# Optimizing an Antibody Fv Against a PqqD Family Protein

The target was a bacterial PqqD family protein, and the binder was an antibody Fv made of a heavy-chain variable domain (VH) and a light-chain variable domain (VL).

Target sequence: MKRKESFLLQQVGDENLLVPIGAQVMDTNGIITLNASAVLIWEQLVEEKTEAELAAGLVERFDVGHDRAVADVRTFIGELRENGLLA

Starting Fv sequence: VH: EVQLQQSGAELVKPGASVKLSCTASGFSIKHSDMHWVKQRPEQGLEWIGRINPDNGNIKYDPKFQGKATITADTSSNSAYLQLSSLTSEDTAVYYCSRESFIPFRLYWGQGTLVTVSA VL: DIQMTQSPSSLSASLGGKVTITCKASQDVSFKLAWYQHKPGKGPRLLIHYASNLRPGIPSRFSGSGSGRDYSFSISNLEPEDIATYYCLQQRDLPTFGGGTKLEIK

In silico complex, binder last:
């Protein structure tokens, strides 16, 4: 799994915004924001990652069990896919 | 699959307190705010407050200050709403919801009916 | 606090028709507005977030638009399952709901 390169992550105040660039501007409807957990995963997806690799970051940051972190990653990745944010 | 399972209906007397629970499955509540919402018959929806379970930060609508107490227990993956000094105006369905990873979206539990009756 | 004025409070329309519901905020909510469908016995269902972004899996006959203080929600090609109460919710500040719109289909 890997994020689309057509979005830039920018912090504006307390919000983390995904700003579309290039051709993506024409395909994006509305502003997309990410919460803190989403930013953590988004920044790892600059490179190709597996669910297990992403889950390790959640285990470390949030002190959750591995199986729970894998489930959390699946939920998050599902939201990214549904919103067209994955390559 | 992410689900929010709320505790069962409550029948309580005026002046008492009640504590409602909301347990998440398929999702760790540490990742986003948990919200509580009140719906009285024919009154629409009223936001009560929210908690960030990771850092414990809580916000309430001023109307619910002193009425509602929101807590979370990350070890049981649950959020709680305690209502105190119950009156007939507290008779309502109470919803919990989680905020998504992409904010400004709420995903809701099934609701808990609280009936306050003498 | 930001107050949301939702209009109308009730609607009656024919199958296959179109309805439009509005929410006006007391101050700018900067697109941080969502539309929810609520049926008895169930939790509210997210339809549209950030004013106009259709939740994946929701039919395209649902739409939202607006900016600043003025927001609209429309359902075209009405179907029987659209009988529900609809709410806007702003999250620019402490979340507040519109008063709701009860939709009947005759």
């Amino acid at each position: 799994m890997k994020r689309k390169e057509s979005f830039l992550l920018q912090q504006v105040g307390d919000e983390n915004l995904l700003v579309p660039i290039g051709a993506q501007v024409m395909d994006t409807n509305g502003i997309i924001t990410l919460n803190a957990s989403a930013v953590l995963i988004w920044e790892q997806l600059v490179e190709e990652k597996t669910e297990a690799e992403l889950a390790a970051g959640l285990v470390e940051r949030f002190d959750v069990g591995h199986d729970r972190a894998v489930a959390d990653v699946r939920t998050f990745i599902g939201e990214l896919r549904e919103n067209g944010l994955l390559a | 699959e992410v689900q929010l399972q709320q505790s069962g209906a409550e029948l309580v007397k005026p002046g008492a307190s009640v504590k409602l629970s909301c347990t998440a499955s398929g999702f760790s509540i540490k990742h986003s705010d948990m919200h509580w919402v009140k719906q009285r018959p024919e009154q629409g929806l009223e936001w009560i407050g929210r908690i960030n379970p990771d850092n414990g930060n809580i916000k309430y609508d001023p109307k619910f200050q002193g009425k509602a107490t929101i807590t979370a227990d990350t070890s049981s993956n649950s959020a709680y709403l305690q209502l105190s000094s119950l009156t007939s105006e507290d008779t309502a369905v109470y919803y919990c919801s989680r905020e998504s990873f992409i904010p400004f979206r709420l995903y809701w539990g099934q609701g808990t009916l609280v009936t306050v009756s003498a | 606090d930001i107050q949301m004025t939702q209009s109308p409070s009730s609607l009656s329309a024919s199958l296959g028709g179109k309805v439009t519901i509005t929410c006006k905020a007391s101050q700018d909510v900067s697109f941080k507005l969502a539309w929810y469908q609520h049926k008895p016995g169930k939790g509210p269902r997210l339809l549209i977030h950030y004013a106009s972004n259709l939740r994946p899996g929701i039919p395209s006959r649902f739409s939202g638009s607006g900016s600043g203080r003025d927001y609209s929600f429309s359902i075209s090609n009405l179907e029987p399952e659209d009988i529900a109460t609809y709410y806007c919710l702003q999250q620019r500040d402490l979340p507040t709901f519109g008063g709701g719109t009860k939709l009947e289909i005759k």

Residues are numbered sequentially along each chain, not by an antibody numbering scheme. Every structure and every binding effect described here was computed; none was measured in the laboratory.

## The site and the starting interface

The modelled site on the target combined several surfaces. Ile32, Thr33 and Leu34 lay in a strand, and Phe76, Glu79, Leu80 and Asn83 lay in helices. Elsewhere, helical Ser37, Leu58, Arg68 and Asp72 bordered a loop containing Phe62, Asp63 and Val64. The site therefore offered both greasy patches and charged groups.

VH supplied most of the starting interface. In CDR-H1, His31 packed on target Ser37, Leu58, Phe62 and Asp72, while Lys30 met Phe62. In CDR-H2, Asp54 formed a salt bridge with target Arg61. In CDR-H3, Arg98 paired with target Glu79, and Phe101 packed on Ser37, Ala38, Phe76 and Glu79. VL contributed Lys32, which formed a salt bridge with target Glu15, along with contacts from Tyr50, Ser52 and Pro56.

Each variant below was compared with the parent sequence, meaning the best design found up to that point.

## VH I102F

The first variant carried the mutation I102F in CDR-H3, and it was predicted to bind far better than the parent sequence. Ile102 had packed only on target Asn83. Phe102 instead packed on Ile32, Leu34, Phe76, Glu79, Leu80 and Leu85, a largely hydrophobic group. The likely reason is that the larger aromatic side chain could cover nonpolar surface that isoleucine had left unused. Two hydrogen bonds also appeared elsewhere, from VH Asn77 to target Arg68 and from VH Ser100 to target Glu79. I102F was carried forward in the new parent sequence.

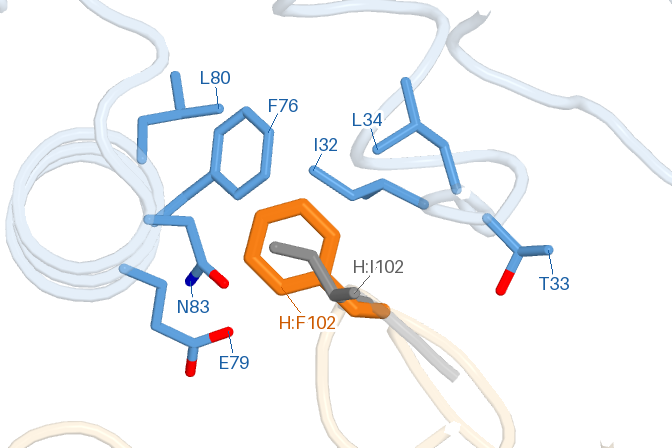
Close-up of VH I102F with target residues Ile32, Thr33, Leu34, Phe76, Glu79, Leu80 and Asn83; the old side chain is gray, the new one orange and the target's residues blue. The close-ups each come from a single predicted structure, whose polar contacts are dashed; some don't hold up in repeat predictions, and the text doesn't count them.

## VH H31S

The mutation H31S, in CDR-H1, was expected to reduce affinity greatly. In the parent sequence, the His31 side chain hydrogen-bonded to target Ser37 and Asp72 and packed on Ser37, Leu58, Phe62 and Asp72. Ser31 kept the hydrogen bond to Asp72, and its backbone still bonded to Asn35, but the packing and the bond to Ser37 were gone. Serine was probably too small to fill the space that histidine had occupied. The VH Asn77 bond to target Arg68 and the packing of VH Phe104 on target Thr33 were also lost, while VH Phe101 gained contact with Asp72. The parent sequence was unchanged.

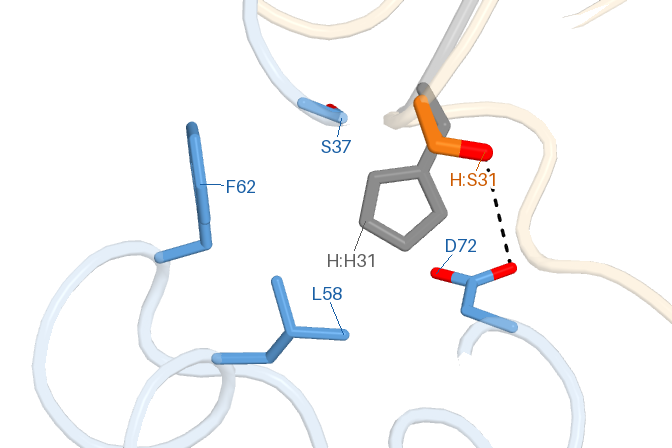
Close-up of VH H31S with target residues Ser37, Leu58, Phe62 and Asp72.

## VH S28K

With S28K, also in CDR-H1, predicted affinity decreased sharply. Ser28 had packed on target Arg68, and its backbone had hydrogen-bonded to Asp72. The model did not place the Lys28 side chain reliably, so no replacement contacts can be described. Repulsion between lysine and the like-charged Arg68 may have contributed, but with Asp72 also nearby, this explanation remains tentative. The mutation was not kept.

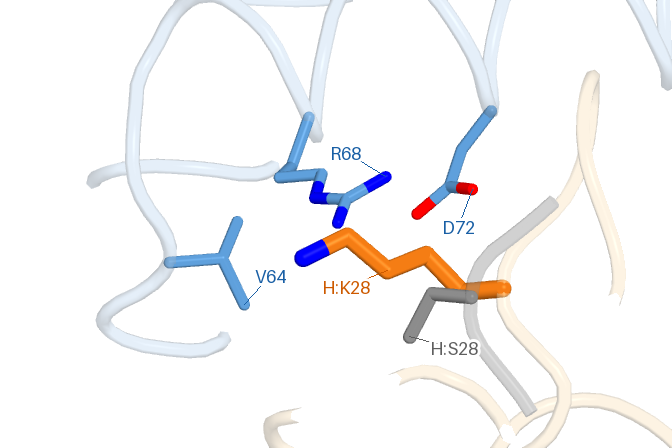
Close-up of VH S28K with target residues Val64, Arg68 and Asp72.

## VL S52K

In CDR-L2, S52K was predicted to leave affinity about the same. Ser52 had made only slight contact with target Asn29, and Lys52 made similarly slight contact with the neighboring Gly30. A side chain so lightly engaged probably had little influence on binding, whether small and neutral or long and charged. The parent sequence stayed as it was.

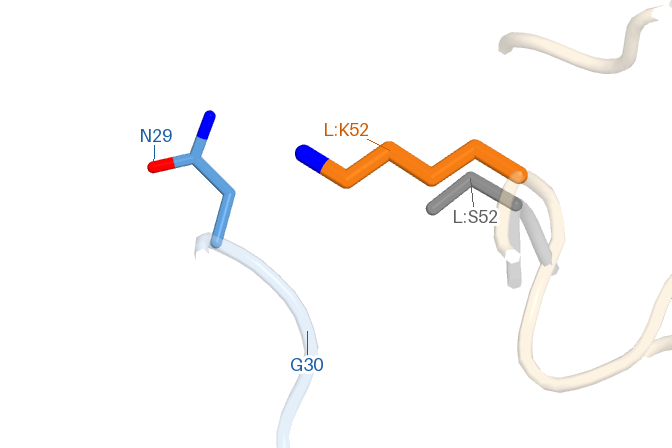
Close-up of VL S52K with target residues Asn29 and Gly30.

## VH K30I

The K30I variant, altered in CDR-H1, was expected to bind better than its parent sequence, by a plain margin. The Lys30 side chain had packed on target Phe62 and hydrogen-bonded to that residue's backbone. Ile30 gave up the hydrogen bond but packed on both Phe62 and Asp63. An uncharged, hydrophobic side chain probably suited the surface of Phe62 better than lysine did. Nearby, the VH Ser28 side chain gained a hydrogen bond to target Asp72. K30I joined I102F in the parent sequence.

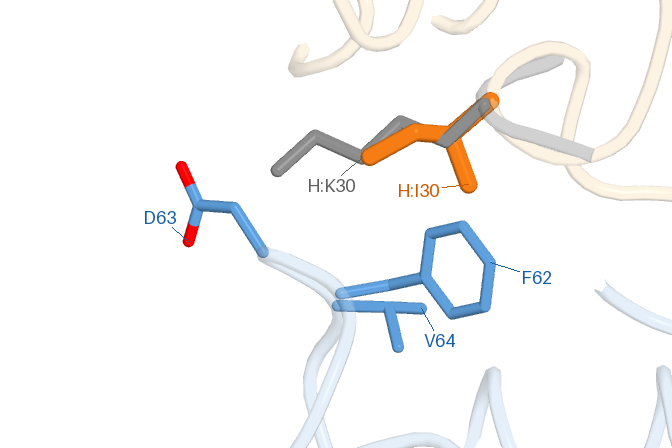
Close-up of VH K30I with target residues Phe62, Asp63 and Val64.

## VH H31R

Position 31 was then tested with a larger, positively charged residue, and H31R was predicted to bind far worse. Arg31 formed a salt bridge with target Asp72, still packed on Leu58, Phe62 and Asp72, and kept the backbone hydrogen bond to Asn35. It lost all contact with Ser37, however. The surroundings changed too: VH Ile30 no longer packed on Phe62 or Asp63, and the salt bridge between VH Asp54 and target Arg61 disappeared. VH Val2 and Phe101 both gained contact with Thr75. Arginine's size probably disturbed its neighbors at a cost that the new salt bridge did not repay. His31 was retained.

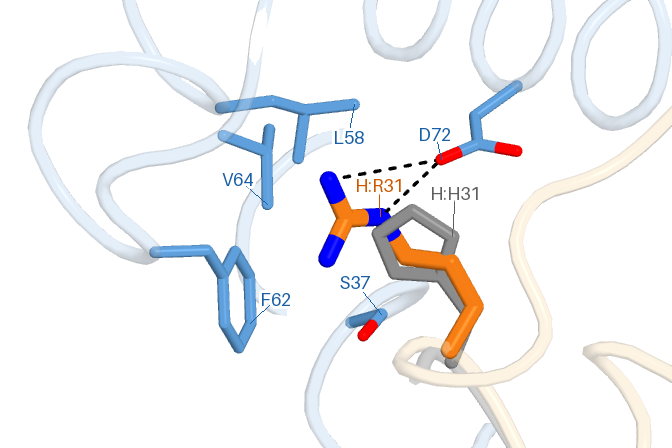
Close-up of VH H31R with target residues Ser37, Leu58, Phe62, Val64 and Asp72.

## VL K32R

K32R exchanged one positively charged residue for another in CDR-L1, and predicted affinity was essentially unchanged. Lys32 had formed a salt bridge with target Glu15, and Arg32 formed the same one. The preserved charge pairing plausibly explains the neutral result. Lysine remained in the parent sequence.

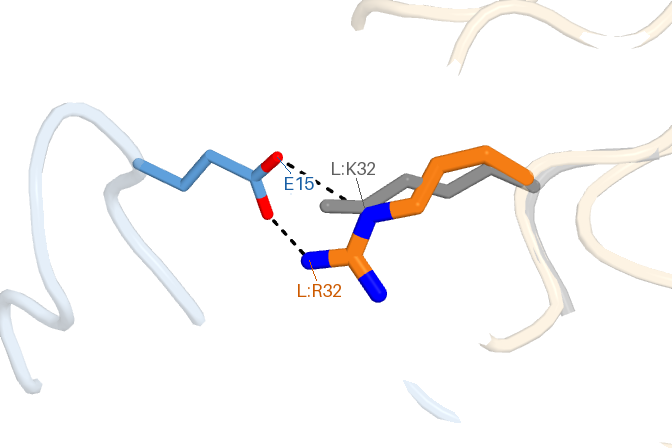
Close-up of VL K32R with target residue Glu15.

## VH H31G

H31G, which removed the side chain at position 31 altogether, was expected to reduce affinity by a large margin. The backbone of Gly31 hydrogen-bonded to target Asn35 and Ser37, but every side-chain contact with Ser37, Leu58, Phe62 and Asp72 was lost. Backbone bonds alone probably could not replace what the histidine side chain provided. There were further losses: the VH Asn77 bond to Arg68, the backbone bond of VH Pro103 to Thr33, and the packing of VH Ile30 on Asp63. Ile30 gained contact with Val64, and VH Phe101 with Thr75. The mutation was set aside.

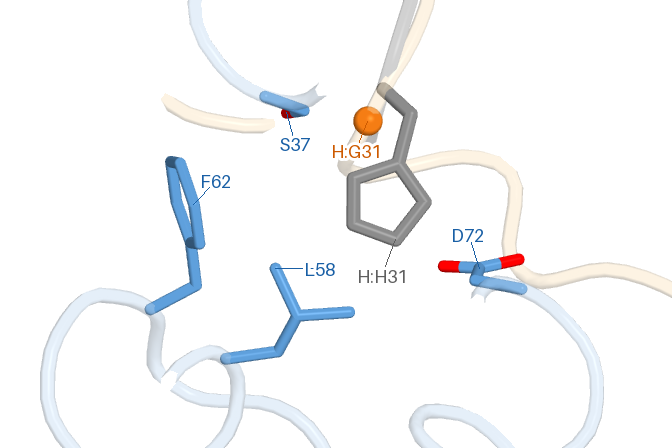
Close-up of VH H31G with target residues Ser37, Leu58, Phe62 and Asp72.

## VH F104H

For F104H in CDR-H3, the predicted affinity was about the same as before. Phe104 had packed on target Glu15 and Thr33, whereas His104 hydrogen-bonded to Glu15. The polar contact may have offset the lost packing. Elsewhere, VH Ser28 gained a hydrogen bond to Arg68, and the backbone of VH Phe101 gained one to Glu79. Phe104 stayed in place.

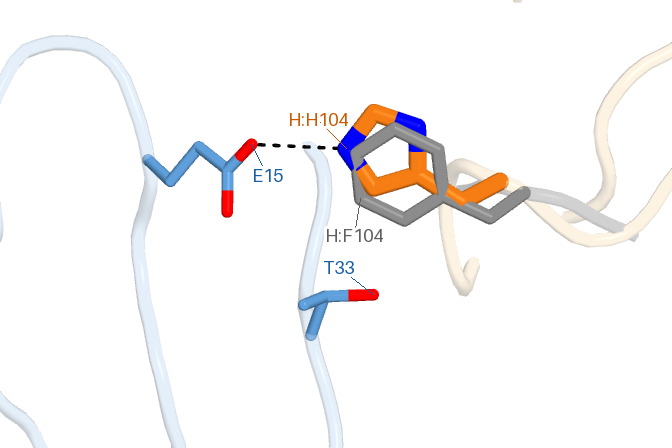
Close-up of VH F104H with target residues Glu15 and Thr33.

## VL P56H

P56H, in CDR-L2, was likewise predicted to make little difference. Both Pro56 and His56 packed on target Glu82, which fits the near-neutral outcome. In VH, Phe102 lost its contact with Phe76, and Pro103 lost its backbone hydrogen bond to Thr33, without a clear effect on the prediction. The parent sequence was not altered.

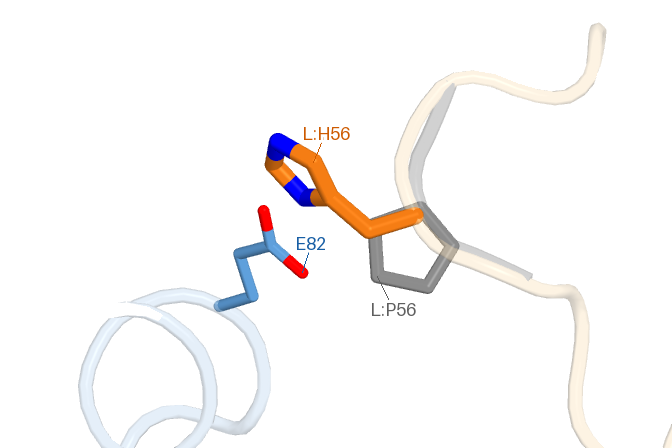
Close-up of VL P56H with target residue Glu82.

## VH S100G

The mutation S100G, in CDR-H3, was expected to enhance affinity, again by a plain margin. The Ser100 side chain had hydrogen-bonded to target Glu79. Gly100 had no side chain to do so, but its backbone hydrogen-bonded to target Asn35. The backbone bond may have more than repaid the lost one, although the contacts do not prove it, and VH Phe102 also lost its packing on Asn83. The parent sequence now carried I102F, K30I and S100G.

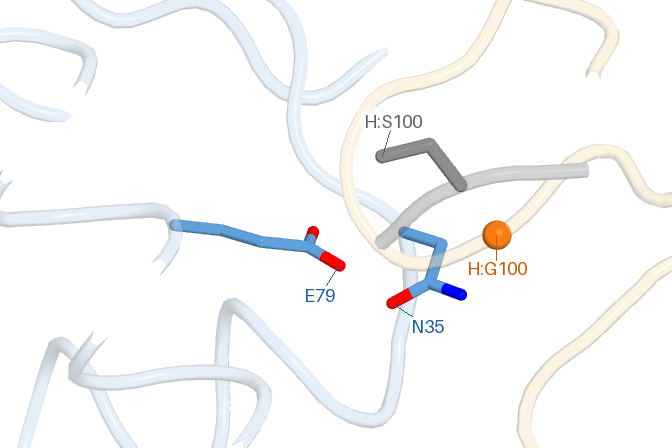
Close-up of VH S100G with target residues Asn35 and Glu79.

## VL Y50T

In CDR-L2, Y50T left predicted affinity about where it was. Tyr50 had packed on target Ile31, while the smaller Thr50 made only slight contact with Thr28. VL Phe31 gained packing on Thr28, which may have compensated in part. Tyr50 was kept.

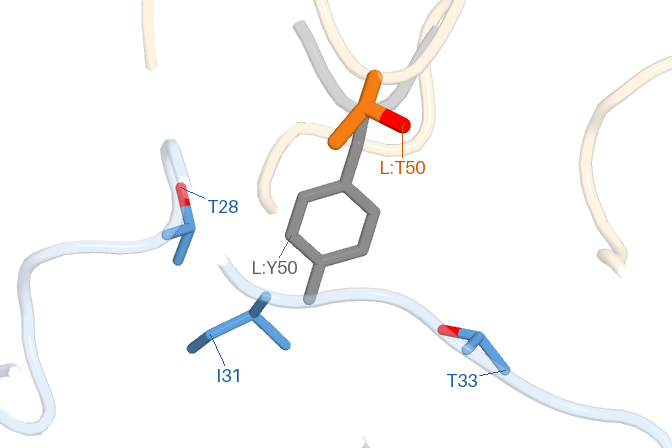
Close-up of VL Y50T with target residues Thr28, Ile31 and Thr33.

## VL Y50L

A hydrophobic replacement at the same position, Y50L, was also predicted to bind about as well as the parent sequence. Leu50 made slight contact with target Ile31 and Thr33 in place of tyrosine's packing on Ile31. Together with Y50T, this suggests that the Tyr50 side chain contributed little to predicted binding. The parent sequence again stood.

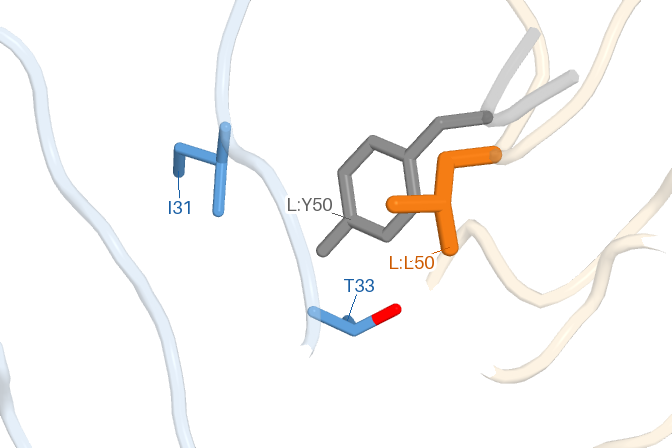
Close-up of VL Y50L with target residues Ile31 and Thr33.

## VH F102Y

F102Y added a single hydroxyl group to the aromatic ring at position 102, and it was predicted to bind far worse. Phe102 had packed on target Ile32, Leu34, Phe76, Glu79 and Leu85. Tyr102 packed only on Leu34 and Glu79, and its side chain hydrogen-bonded to the backbone of Glu79. The polar hydroxyl was probably a poor match for such nonpolar surroundings, and the new bond did not make up for the lost packing. VH Phe104 also lost its contact with Thr33. Phe102 was retained.

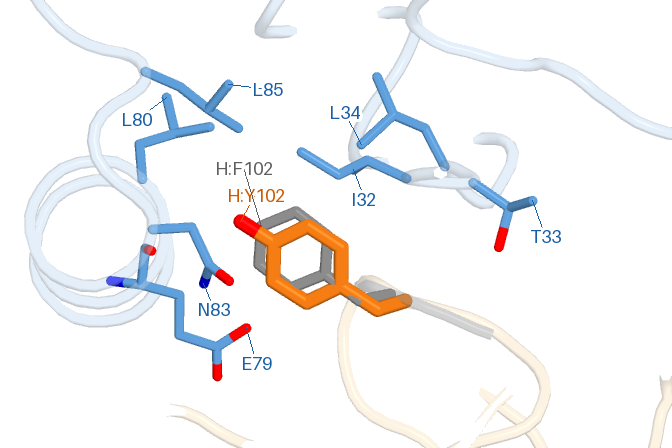
Close-up of VH F102Y with target residues Ile32, Thr33, Leu34, Glu79, Leu80, Asn83 and Leu85.

## VH I30K

I30K restored the original lysine in the improved parent sequence, and predicted affinity fell greatly. Ile30 had packed on target Phe62 and Asp63. Lys30 hydrogen-bonded to the backbone of Phe62 and packed on Val64 instead. As with K30I, the likely inference is that a charged side chain suited this hydrophobic contact poorly. VL Asn53 gained a hydrogen bond to the backbone of Gly30, but the variant was not carried forward.

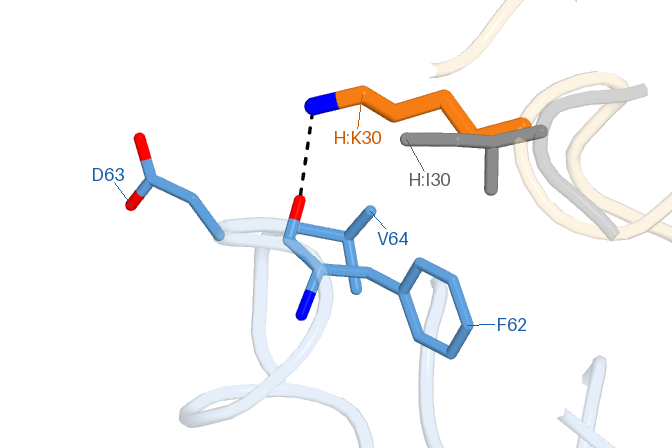
Close-up of VH I30K with target residues Phe62, Asp63 and Val64.

## VH I30N

The polar but uncharged replacement I30N was also expected to weaken binding greatly. Asn30 lost the packing on target Phe62 and Asp63 and made only slight contact with Val64. Asparagine probably offered too little hydrophobic surface for this site. Isoleucine remained at position 30.

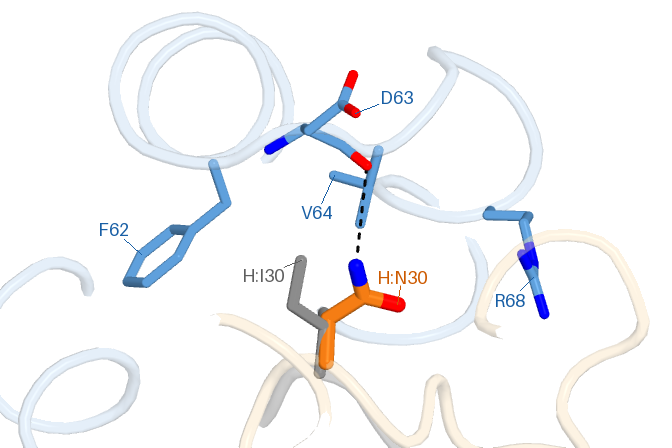
Close-up of VH I30N with target residues Phe62, Asp63, Val64 and Arg68.

## The best design

The best design carried I102F, K30I and S100G, all in VH, and was predicted to bind far better than the starting Fv.

Final Fv sequence: VH: EVQLQQSGAELVKPGASVKLSCTASGFSIIHSDMHWVKQRPEQGLEWIGRINPDNGNIKYDPKFQGKATITADTSSNSAYLQLSSLTSEDTAVYYCSREGFFPFRLYWGQGTLVTVSA VL: DIQMTQSPSSLSASLGGKVTITCKASQDVSFKLAWYQHKPGKGPRLLIHYASNLRPGIPSRFSGSGSGRDYSFSISNLEPEDIATYYCLQQRDLPTFGGGTKLEIK

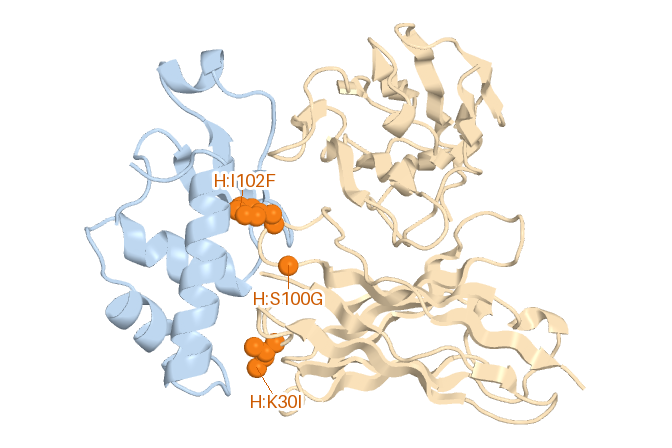
The whole final complex, with the target in pale blue, the binder in pale orange and the side chains that differ from the start shown as orange spheres.

## What this target wants from a binder

The predictions favor a VH-centered interface with hydrophobic side chains at two positions. Position 102 should carry phenylalanine, which packed among Ile32, Leu34, Phe76 and Leu85; isoleucine reached less of this surface, and tyrosine brought a hydroxyl that was poorly tolerated. Position 30 favors isoleucine against Phe62 and Asp63, while lysine and asparagine are best avoided.

Position 31 favors histidine, which combined packing with hydrogen bonds to Ser37 and Asp72. Serine and glycine gave up the packing, and arginine kept much of it but disturbed nearby contacts. At position 28, serine is preferred to lysine, though the reason is uncertain. Glycine is favored over serine at position 100, perhaps because of its backbone bond to Asn35.

Other positions were more forgiving. Phenylalanine and histidine performed alike at VH 104, as did the replacements tried at VL 50, 52 and 56. At VL 32, either lysine or arginine could pair with Glu15, but no variant removed that positive charge, so its importance remains untested. The same caution applies to the salt bridges from VH Asp54 to Arg61 and from VH Arg98 to Glu79: both were present in the best design, and keeping them is sensible, but neither residue was itself mutated.